Substitutions in a minibinder against a tick fatty acid-binding protein

The target was a fatty acid-binding protein from hard ticks (Ixodidae).

Target sequence: MASGLLGKWKLTESENFDDFLKELGVGLTWRKLAQTSKPSVELKCDGDKWSIKTSTLLKTSDVSFTLGQEFEEGRIDGVKVKSLCTLDGDKLVQKQFGDKEVTIVRELDNGQLKVTCKLNDVVAIRKYQRDE

Starting binder sequence: SRAKKLREIREKTEKIPILIKFIRSLANDLKNGEAEDPAENRLGIKMSKKRIVELIEEIKQVIKEMNQ

Folding the sequences together gives this model.
Amino acid sequence: MASGLLGKWKLTESENFDDFLKELGVGLTWRKLAQTSKPSVELKCDGDKWSIKTSTLLKTSDVSFTLGQEFEEGRIDGVKVKSLCTLDGDKLVQKQFGDKEVTIVRELDNGQLKVTCKLNDVVAIRKYQRDE
Amino acid sequence: SRAKKLREIREKTEKIPILIKFIRSLANDLKNGEAEDPAENRLGIKMSKKRIVELIEEIKQVIKEMNQ
């Protein structure tokens, strides 16, 4: 049930995220800063209306969307993109469209929030512990 | 709750020294001729300074909400 994704989370594990950012075209200086960041994420929903608030070393963002309806957001490399979020079972699937197609899947994994970021053949996995 | 807001303030405040250290590192590389891409270093300094200002404004807002 996707409601298990709701609440506040803090990053505890990150795998291959530097390669994901490199594939996206993010420069070395910004990748170094991202490696030291320990983001907090808060997911909320009311029916099909969701919000994801992310607080990182680099930026605080609050993105709101309705499932199945395209919306505009800033990608992590600063590019403005059209995105679409849907549910696949208990997983929240976010697609960011454009010159590079990014897929972000959010799911519960052993009580943790597991976020999988994919671009081309590069897959990054980030895990968050609940921070109530 | 007040405790939750105090923790939020602490978490935001802790980021500021990290950004200052990062700015100093980028600036030192420029000064010493050690930056691989000086334009990227200058942009990183600019954006990090902007982020510090944003964090300060966010902290002020949380404090305001605590006093309401």
């Amino acid at each position: 049930m996707a409601s298990g994704l709701l609440g506040k989370w803090k990053l505890t594990e990150s795998e291959n995220f530097d390669d994901f950012l490199k594939e996206l075209g993010v420069g070395l200086t910004w990748r170094k800063l991202a490696q030291t960041s320990k983001p907090s994420v808060e997911l909320k929903c009311d029916g099909d209306k969701w919000s994801i608030k992310t607080s990182t070393l680099l930026k605080t963002s609050d993105v709101s969307f309705t499932l199945g309806q395209e919306f505009e957001e800033g990608r992590i490399d600063g590019v403005k993109v059209k995105s679409l979020c849907t549910l696949d079972g208990d997983k929240l699937v976010q697609k960011q469209f454009g010159d590079k197609e990014v897929t972000i899947v959010r799911e519960l994994d052993n009580g943790q929030l597991k976020v999988t970021c994919k671009l081309n053949d590069v897959v990054a996995i980030r895990k968050y512990q609940r921070d109530e | 709750s007040r405790a939750k807001k105090l923790r939020e303030i602490r978490e935001k405040t802790e980021k500021i020294p990290i950004l200052i250290k990062f700015i100093r590192s980028l600036a030192n590389d420029l000064k010493n001729g050690e930056a691989e891409d000086p334009a990227e270093n200058r942009l990183g300094i600019k954006m990090s300074k902007k982020r510090i200002v944003e964090l300060i404004e966010e902290i002020k807002q949380v404090i305001k909400e605590m006093n309401q």

All structures and binding outcomes described here were computed, and none was measured.

The first mutant put glutamine in place of the binder's Leu26 and aspartate in place of Arg51, and it was disfavored by the calculation against the starting design, which stayed the incumbent. Leu26, on helix 1, had rested against target Thr29. Arg51, on helix 2, had lain along target Leu57, Leu58 and Lys59, hydrogen bonding to the Leu57 backbone and to Thr60. The mutant could not be placed reliably, and either substitution could have been responsible.

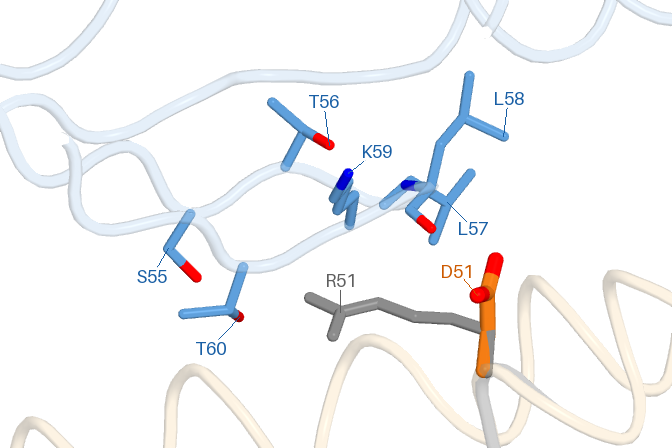
Aspartate (orange) in place of Arg51 (gray), overlaid on the earlier pose, with target Ser55 through Thr60 in blue. Only one of the repeated predictions is pictured each time, with dashes for its possible hydrogen bonds; the discussion ignores those that don't recur across predictions.

Phenylalanine in place of Leu19, on helix 1, was a predicted loss. The leucine had sat against target Leu57, and no dependable binding arrangement emerged for the mutant. Both side chains are hydrophobic, so size or shape may have been the problem.

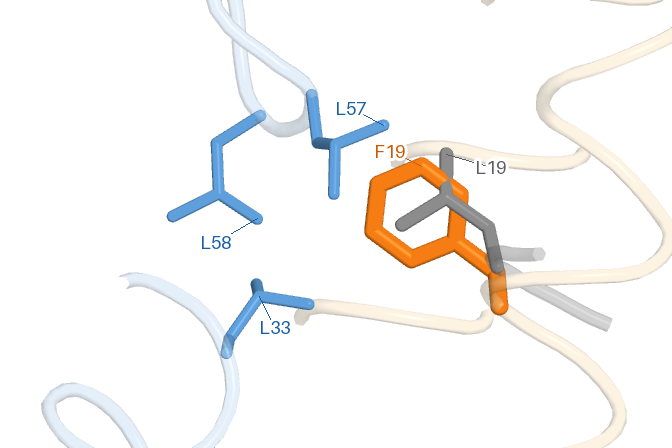
Phenylalanine in place of Leu19, with target Leu33, Leu57 and Leu58.

Aspartate in place of Glu36, in the binder's loop, and phenylalanine in place of Leu43, on helix 2, were together predicted to be harmless. Position 36 lost a glancing contact with target Leu28, while the new ring met target Trp30 more fully than leucine had. With no net benefit, neither was kept.

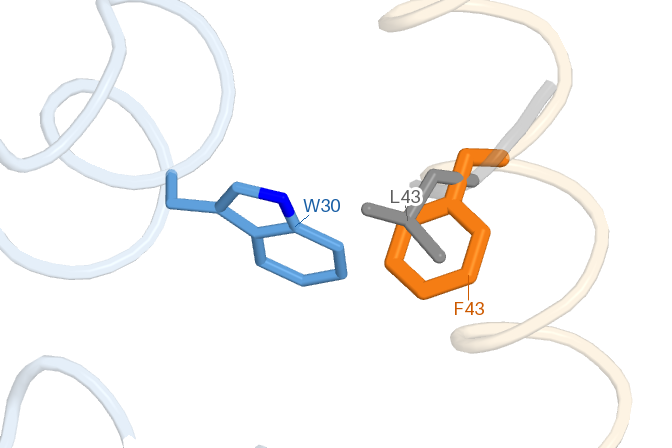
Phenylalanine in place of Leu43, beside target Trp30.

A mutant with glutamine in place of Asn41 and glutamate in place of Arg51, both on helix 2, was expected to be a weaker binder. Its position on the target was uncertain. Asn41 had only grazed target Thr29, making Arg51 the likelier cause, since a carboxylate cannot replace arginine as a hydrogen bond donor.

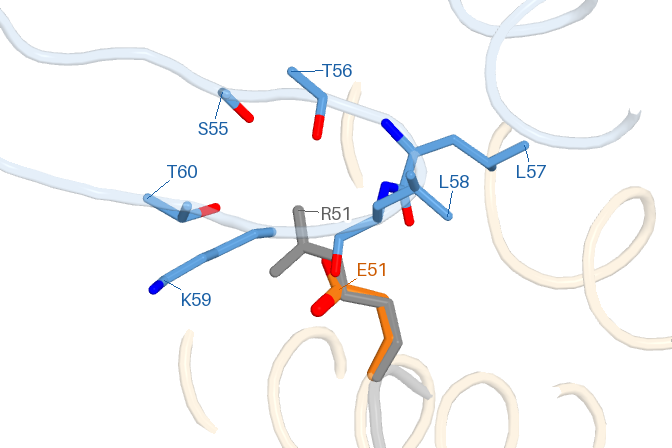
Glutamate in place of Arg51, overlaid on the earlier pose, with target Ser55 through Thr60.

Arginine in place of Leu43 left the prediction about where it was, and the incumbent stood. Both side chains merely brushed target Trp30, suggesting a rim position where a charge could stay in water.

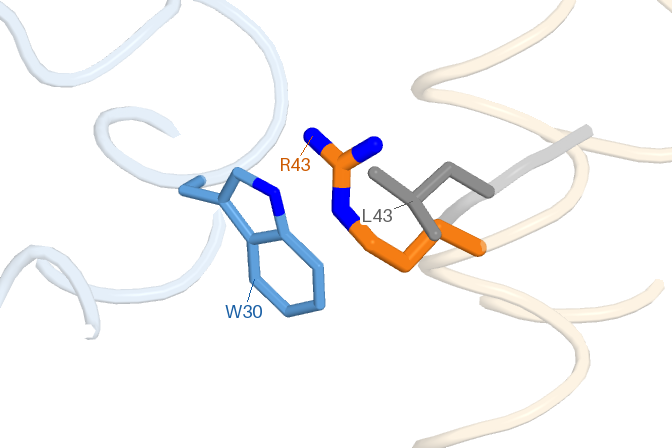
Arginine in place of Leu43, near target Trp30.

Histidine in place of Lys12 with phenylalanine in place of Lys15, on helix 1, was neither favored nor disfavored by the calculation. Lys15 had hydrogen bonded to target Ser55 and touched Leu57, whereas the ring lay across Ser55, Thr56 and Leu57. His12 made only faint contacts, and binder Arg7 lost its salt bridge to target Asp131. Added packing may have offset the lost polar bonds, and the pair was dropped.

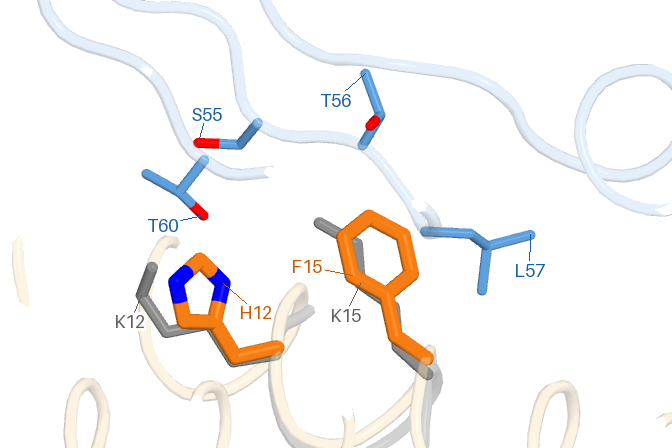
Phenylalanine in place of Lys15 and histidine in place of Lys12, with target Ser55, Thr56, Leu57 and Thr60.

Threonine in place of Leu43 plus tryptophan in place of Arg51 was predicted to destabilize the complex. There was no trustworthy model of the new contacts. Position 43 had been tolerant, so suspicion fell on position 51, where a rigid indole would struggle to reproduce arginine's hydrogen bonds.

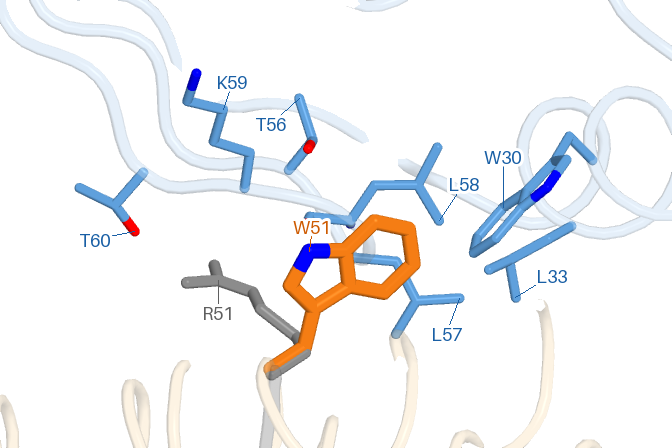
Tryptophan in place of Arg51, overlaid on the earlier pose, with target Trp30, Leu33 and Thr56 through Thr60.

Isoleucine in place of Leu43 with leucine in place of Arg51 was also a predicted loss, again without a reliable placement. Leucine offers packing but no side-chain hydrogen bonds. Acidic, aromatic and aliphatic replacements had now all fared worse, suggesting that the target's Leu57 loop suited arginine's reach and donor groups, though each had come with a second substitution.

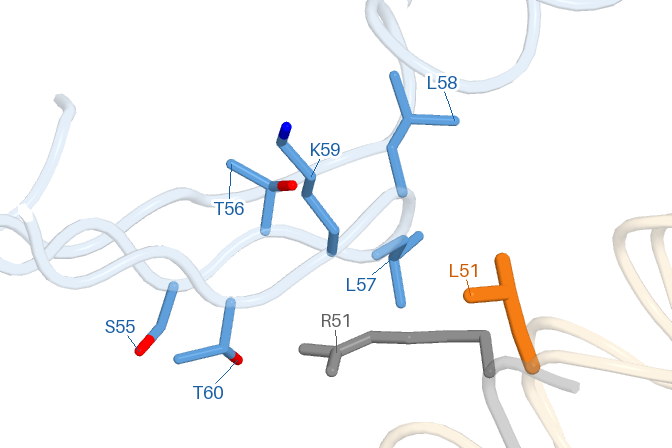
Leucine in place of Arg51, with target Ser55 through Thr60.

Glutamate in place of Ala39, on helix 2, was predicted to be harmless but no help. Neither residue made a consistent contact with the target, and the starting design remained the incumbent.

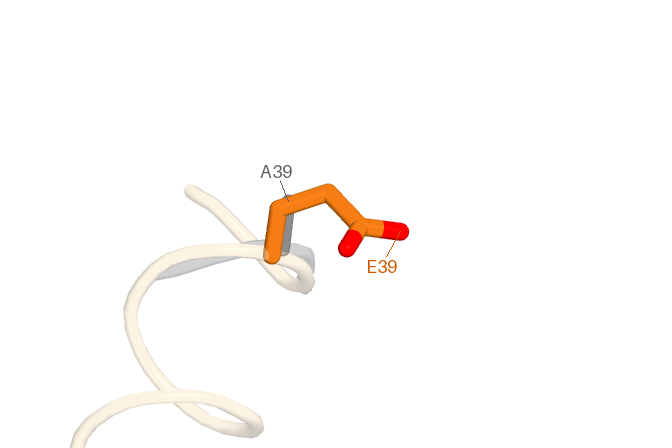
Glutamate in place of Ala39, with no target residue close enough to draw.

Lysine in place of Arg7 and valine in place of Ile18, both on helix 1, gave a large predicted gain, and this mutant became the incumbent. Their partners were unchanged, with position 7 paired to target Asp131 and position 18 against target Leu57. Elsewhere, binder Phe22 traded target Thr29 for Lys32, binder Ser25 hydrogen bonded to that lysine, and binder Glu36 bonded to the backbone of target Leu28. Binder Met47 and Arg51 lost touch with target Trp30 and Lys59, respectively. The binder seemed to have reseated, but neither substitution could be credited alone.

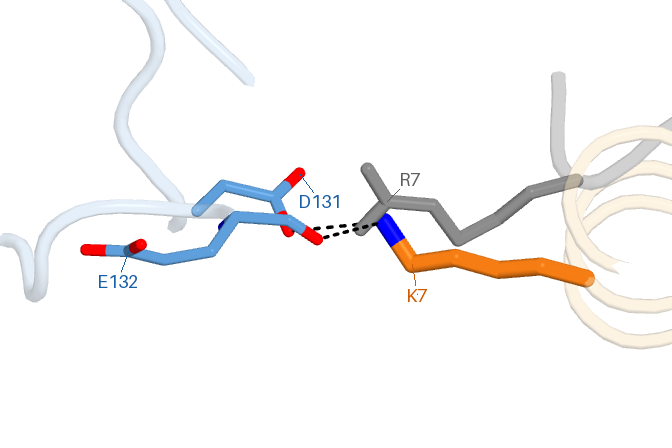
Lysine in place of Arg7, with target Asp131 and Glu132.

On that background, valine in place of Lys15 and tryptophan in place of Glu40 were predicted to be very harmful. Lys15 had leaned on target Leu57, while Glu40, on helix 2, had contacted target Thr29 and hydrogen bonded to Trp30. No convincing complex was obtained. Crowding by the indole or valine's short reach might explain the result.

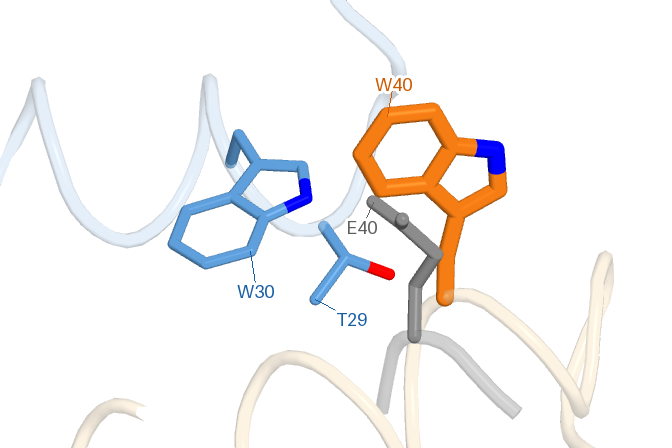
Tryptophan in place of Glu40, with target Thr29 and Trp30.

Tyrosine in place of Val18 was favored by the calculation and carried forward. Valine had reached only target Leu57, while tyrosine also covered Thr36 and Lys38, and binder Lys15 regained its hydrogen bond to target Ser55. The broader contact may have helped, as may removing a beta-branched residue from a helix.

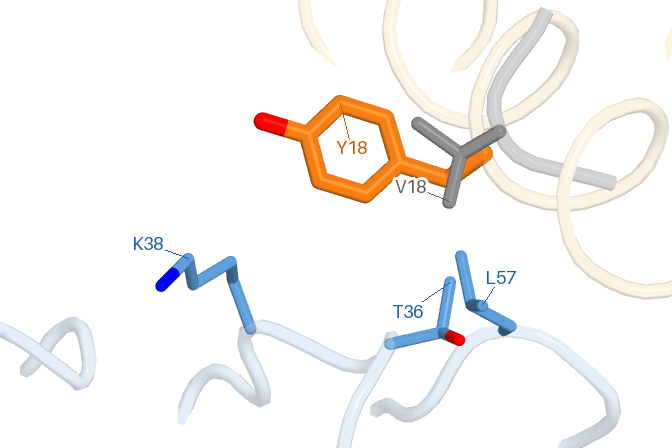
Tyrosine in place of Val18, with target Thr36, Lys38 and Leu57.

With tyrosine in place of Glu36 and glutamate in place of Asn41, the next mutant was expected to be a much weaker binder. In the incumbent, Glu36 hydrogen bonded to the backbone of target Leu28, and Asn41 to target Thr29. Tyr36 found no lasting partner, and Glu41 only skimmed target Thr29 and Lys32. Binder Ser25 also lost its bond to Lys32. New contacts with target Thr29 and Trp30 elsewhere apparently did not make up for these hydrogen bonds.

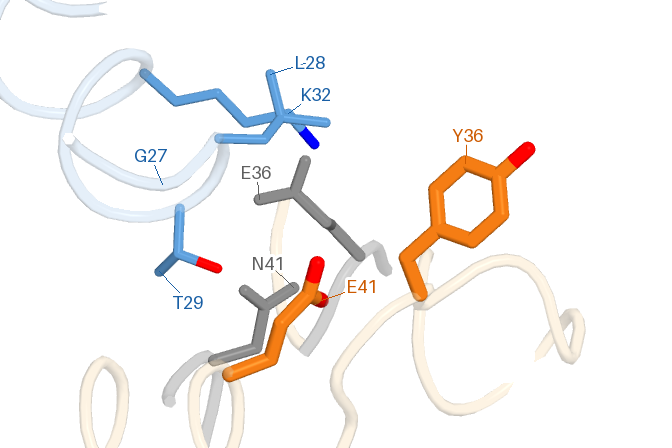
Tyrosine in place of Glu36 and glutamate in place of Asn41, with target Gly27, Leu28, Thr29 and Lys32.

Serine in place of Glu34, in the loop, and valine in place of Leu43 made no appreciable predicted difference and were not kept. Position 34 stayed at the fringe of target Leu28. Valine sat more closely against target Trp30, but as with phenylalanine, that brought no evident reward.

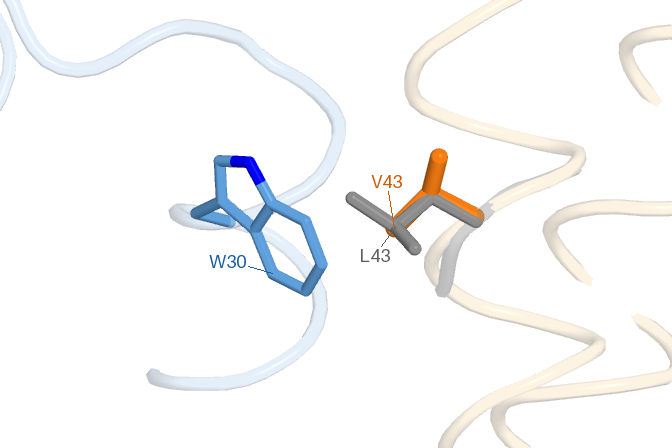
Valine in place of Leu43, beside target Trp30.

Isoleucine in place of Tyr18 together with tyrosine in place of Asp29 was strongly disfavored by the calculation. Position 18 fell back to touching only target Leu57. Asp29, on helix 1, had formed a salt bridge with target Lys32, which the neutral tyrosine hardly reached. The hydrogen bonds from binder Ser25 and Glu36 went too, as did the contact of binder Leu19 with Leu57. Both substitutions plausibly contributed.

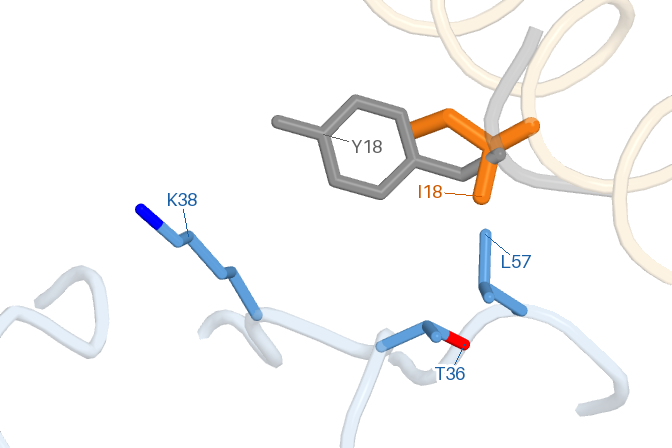
Isoleucine in place of Tyr18, with target Thr36, Lys38 and Leu57.

Aspartate in place of Glu11, on helix 1, was neutral in the calculation, so the incumbent stayed. Either residue held a negative charge near target Asp131, and shortening the side chain presumably left any repulsion intact.

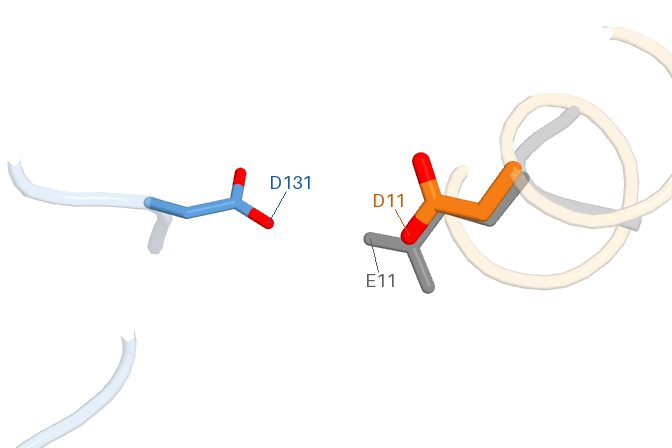
Aspartate in place of Glu11, near target Asp131.

Leucine in place of Tyr18 with asparagine in place of Glu40 was predicted to stabilize the complex, and both entered the incumbent. Leucine kept target Leu57 but gave up Thr36 and Lys38. Asparagine still lay against target Thr29 and Trp30, without the hydrogen bond to Trp30. These contacts did not explain the gain, and the two effects could not be separated.

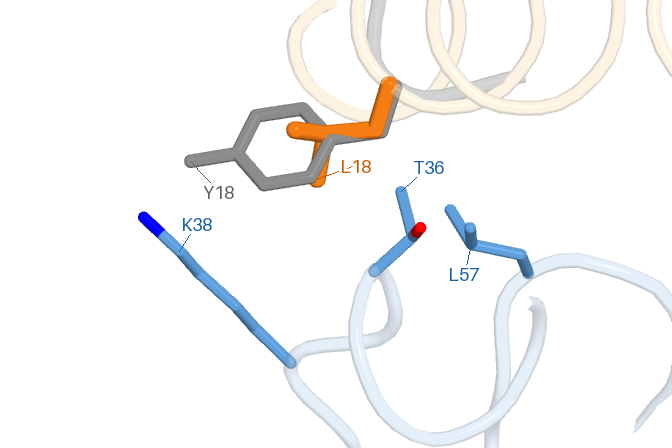
Leucine in place of Tyr18, with target Thr36, Lys38 and Leu57.

Glutamate in place of Leu19 produced a large predicted loss. It still sat against target Leu57, where a charge would probably pay to shed its water. Despite some new packing elsewhere, binder Lys7, Lys15 and Met47 lost their links to target Asp131, Ser55 and Leu58, respectively. Taken with the phenylalanine result, this pointed to a site suited to a medium-sized aliphatic side chain.

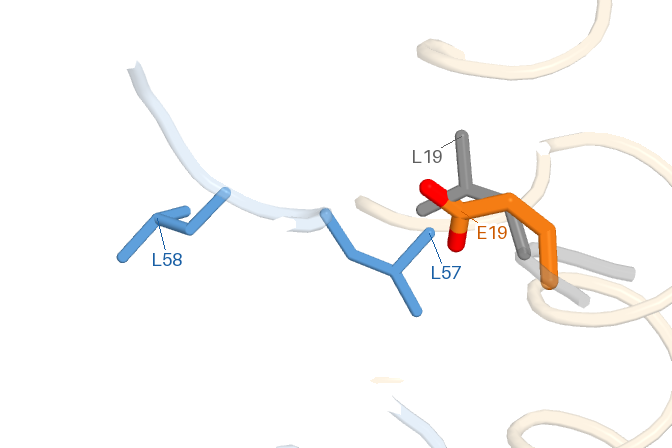
Glutamate in place of Leu19, with target Leu57 and Leu58.

Isoleucine in place of Leu18 was predicted to be harmful. Both isomers touched target Leu57, but binder Lys15 lost its hydrogen bond to target Ser55. Branching next to the backbone may have suited this helical position poorly, which would also fit tyrosine's advantage over valine.

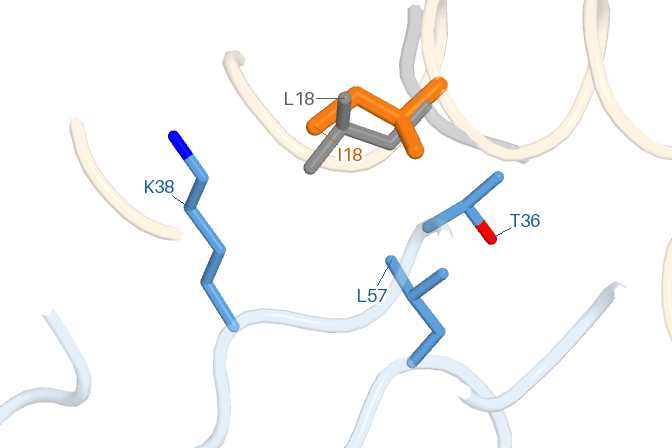
Isoleucine in place of Leu18, with target Thr36, Lys38 and Leu57.

The best design overall carried lysine in place of Arg7, leucine in place of Ile18 and asparagine in place of Glu40. It was expected to be a much stronger binder than the start, and its interface was modelled with confidence.

Final binder sequence: SRAKKLKEIREKTEKIPLLIKFIRSLANDLKNGEAEDPANNRLGIKMSKKRIVELIEEIKQVIKEMNQ

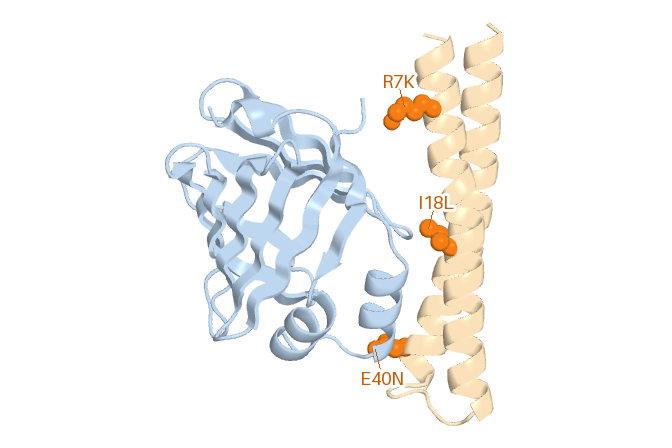
The final complex, with the target in pale blue, the binder in pale orange and side chains that differ from the start as orange spheres.

The predictions favored a binder that held two patches of this target. Around target Leu57 and Leu58, they favored nonpolar packing from binder Leu18, Leu19 and Met47, with Arg51 hydrogen bonding to the loop's backbone. Binder Lys15 added a bond to target Ser55, though a mutant with phenylalanine there held level. Along target Leu28 to Leu33, they favored binder Phe22, Leu26 and a compact Asn40 for packing, alongside polar partners: Ser25 and Asp29 for target Lys32, Glu36 for the target Leu28 backbone, and Asn41 for target Thr29. Salt bridges from binder Lys7 to target Asp131 and binder Glu14 to target Lys10 completed the interface. Several of these roles rested on modelled contacts or paired substitutions alone.

The clearest things to avoid, by these predictions, were an acid or a phenyl ring at binder position 19 and beta branching at 18. Paired substitutions also argued against replacing Arg51, putting a bulky ring at 40, or removing the polar contacts at 29, 36 and 41. The changes tried at binder positions 11, 12, 34, 39 and 43 offered no predicted advantage.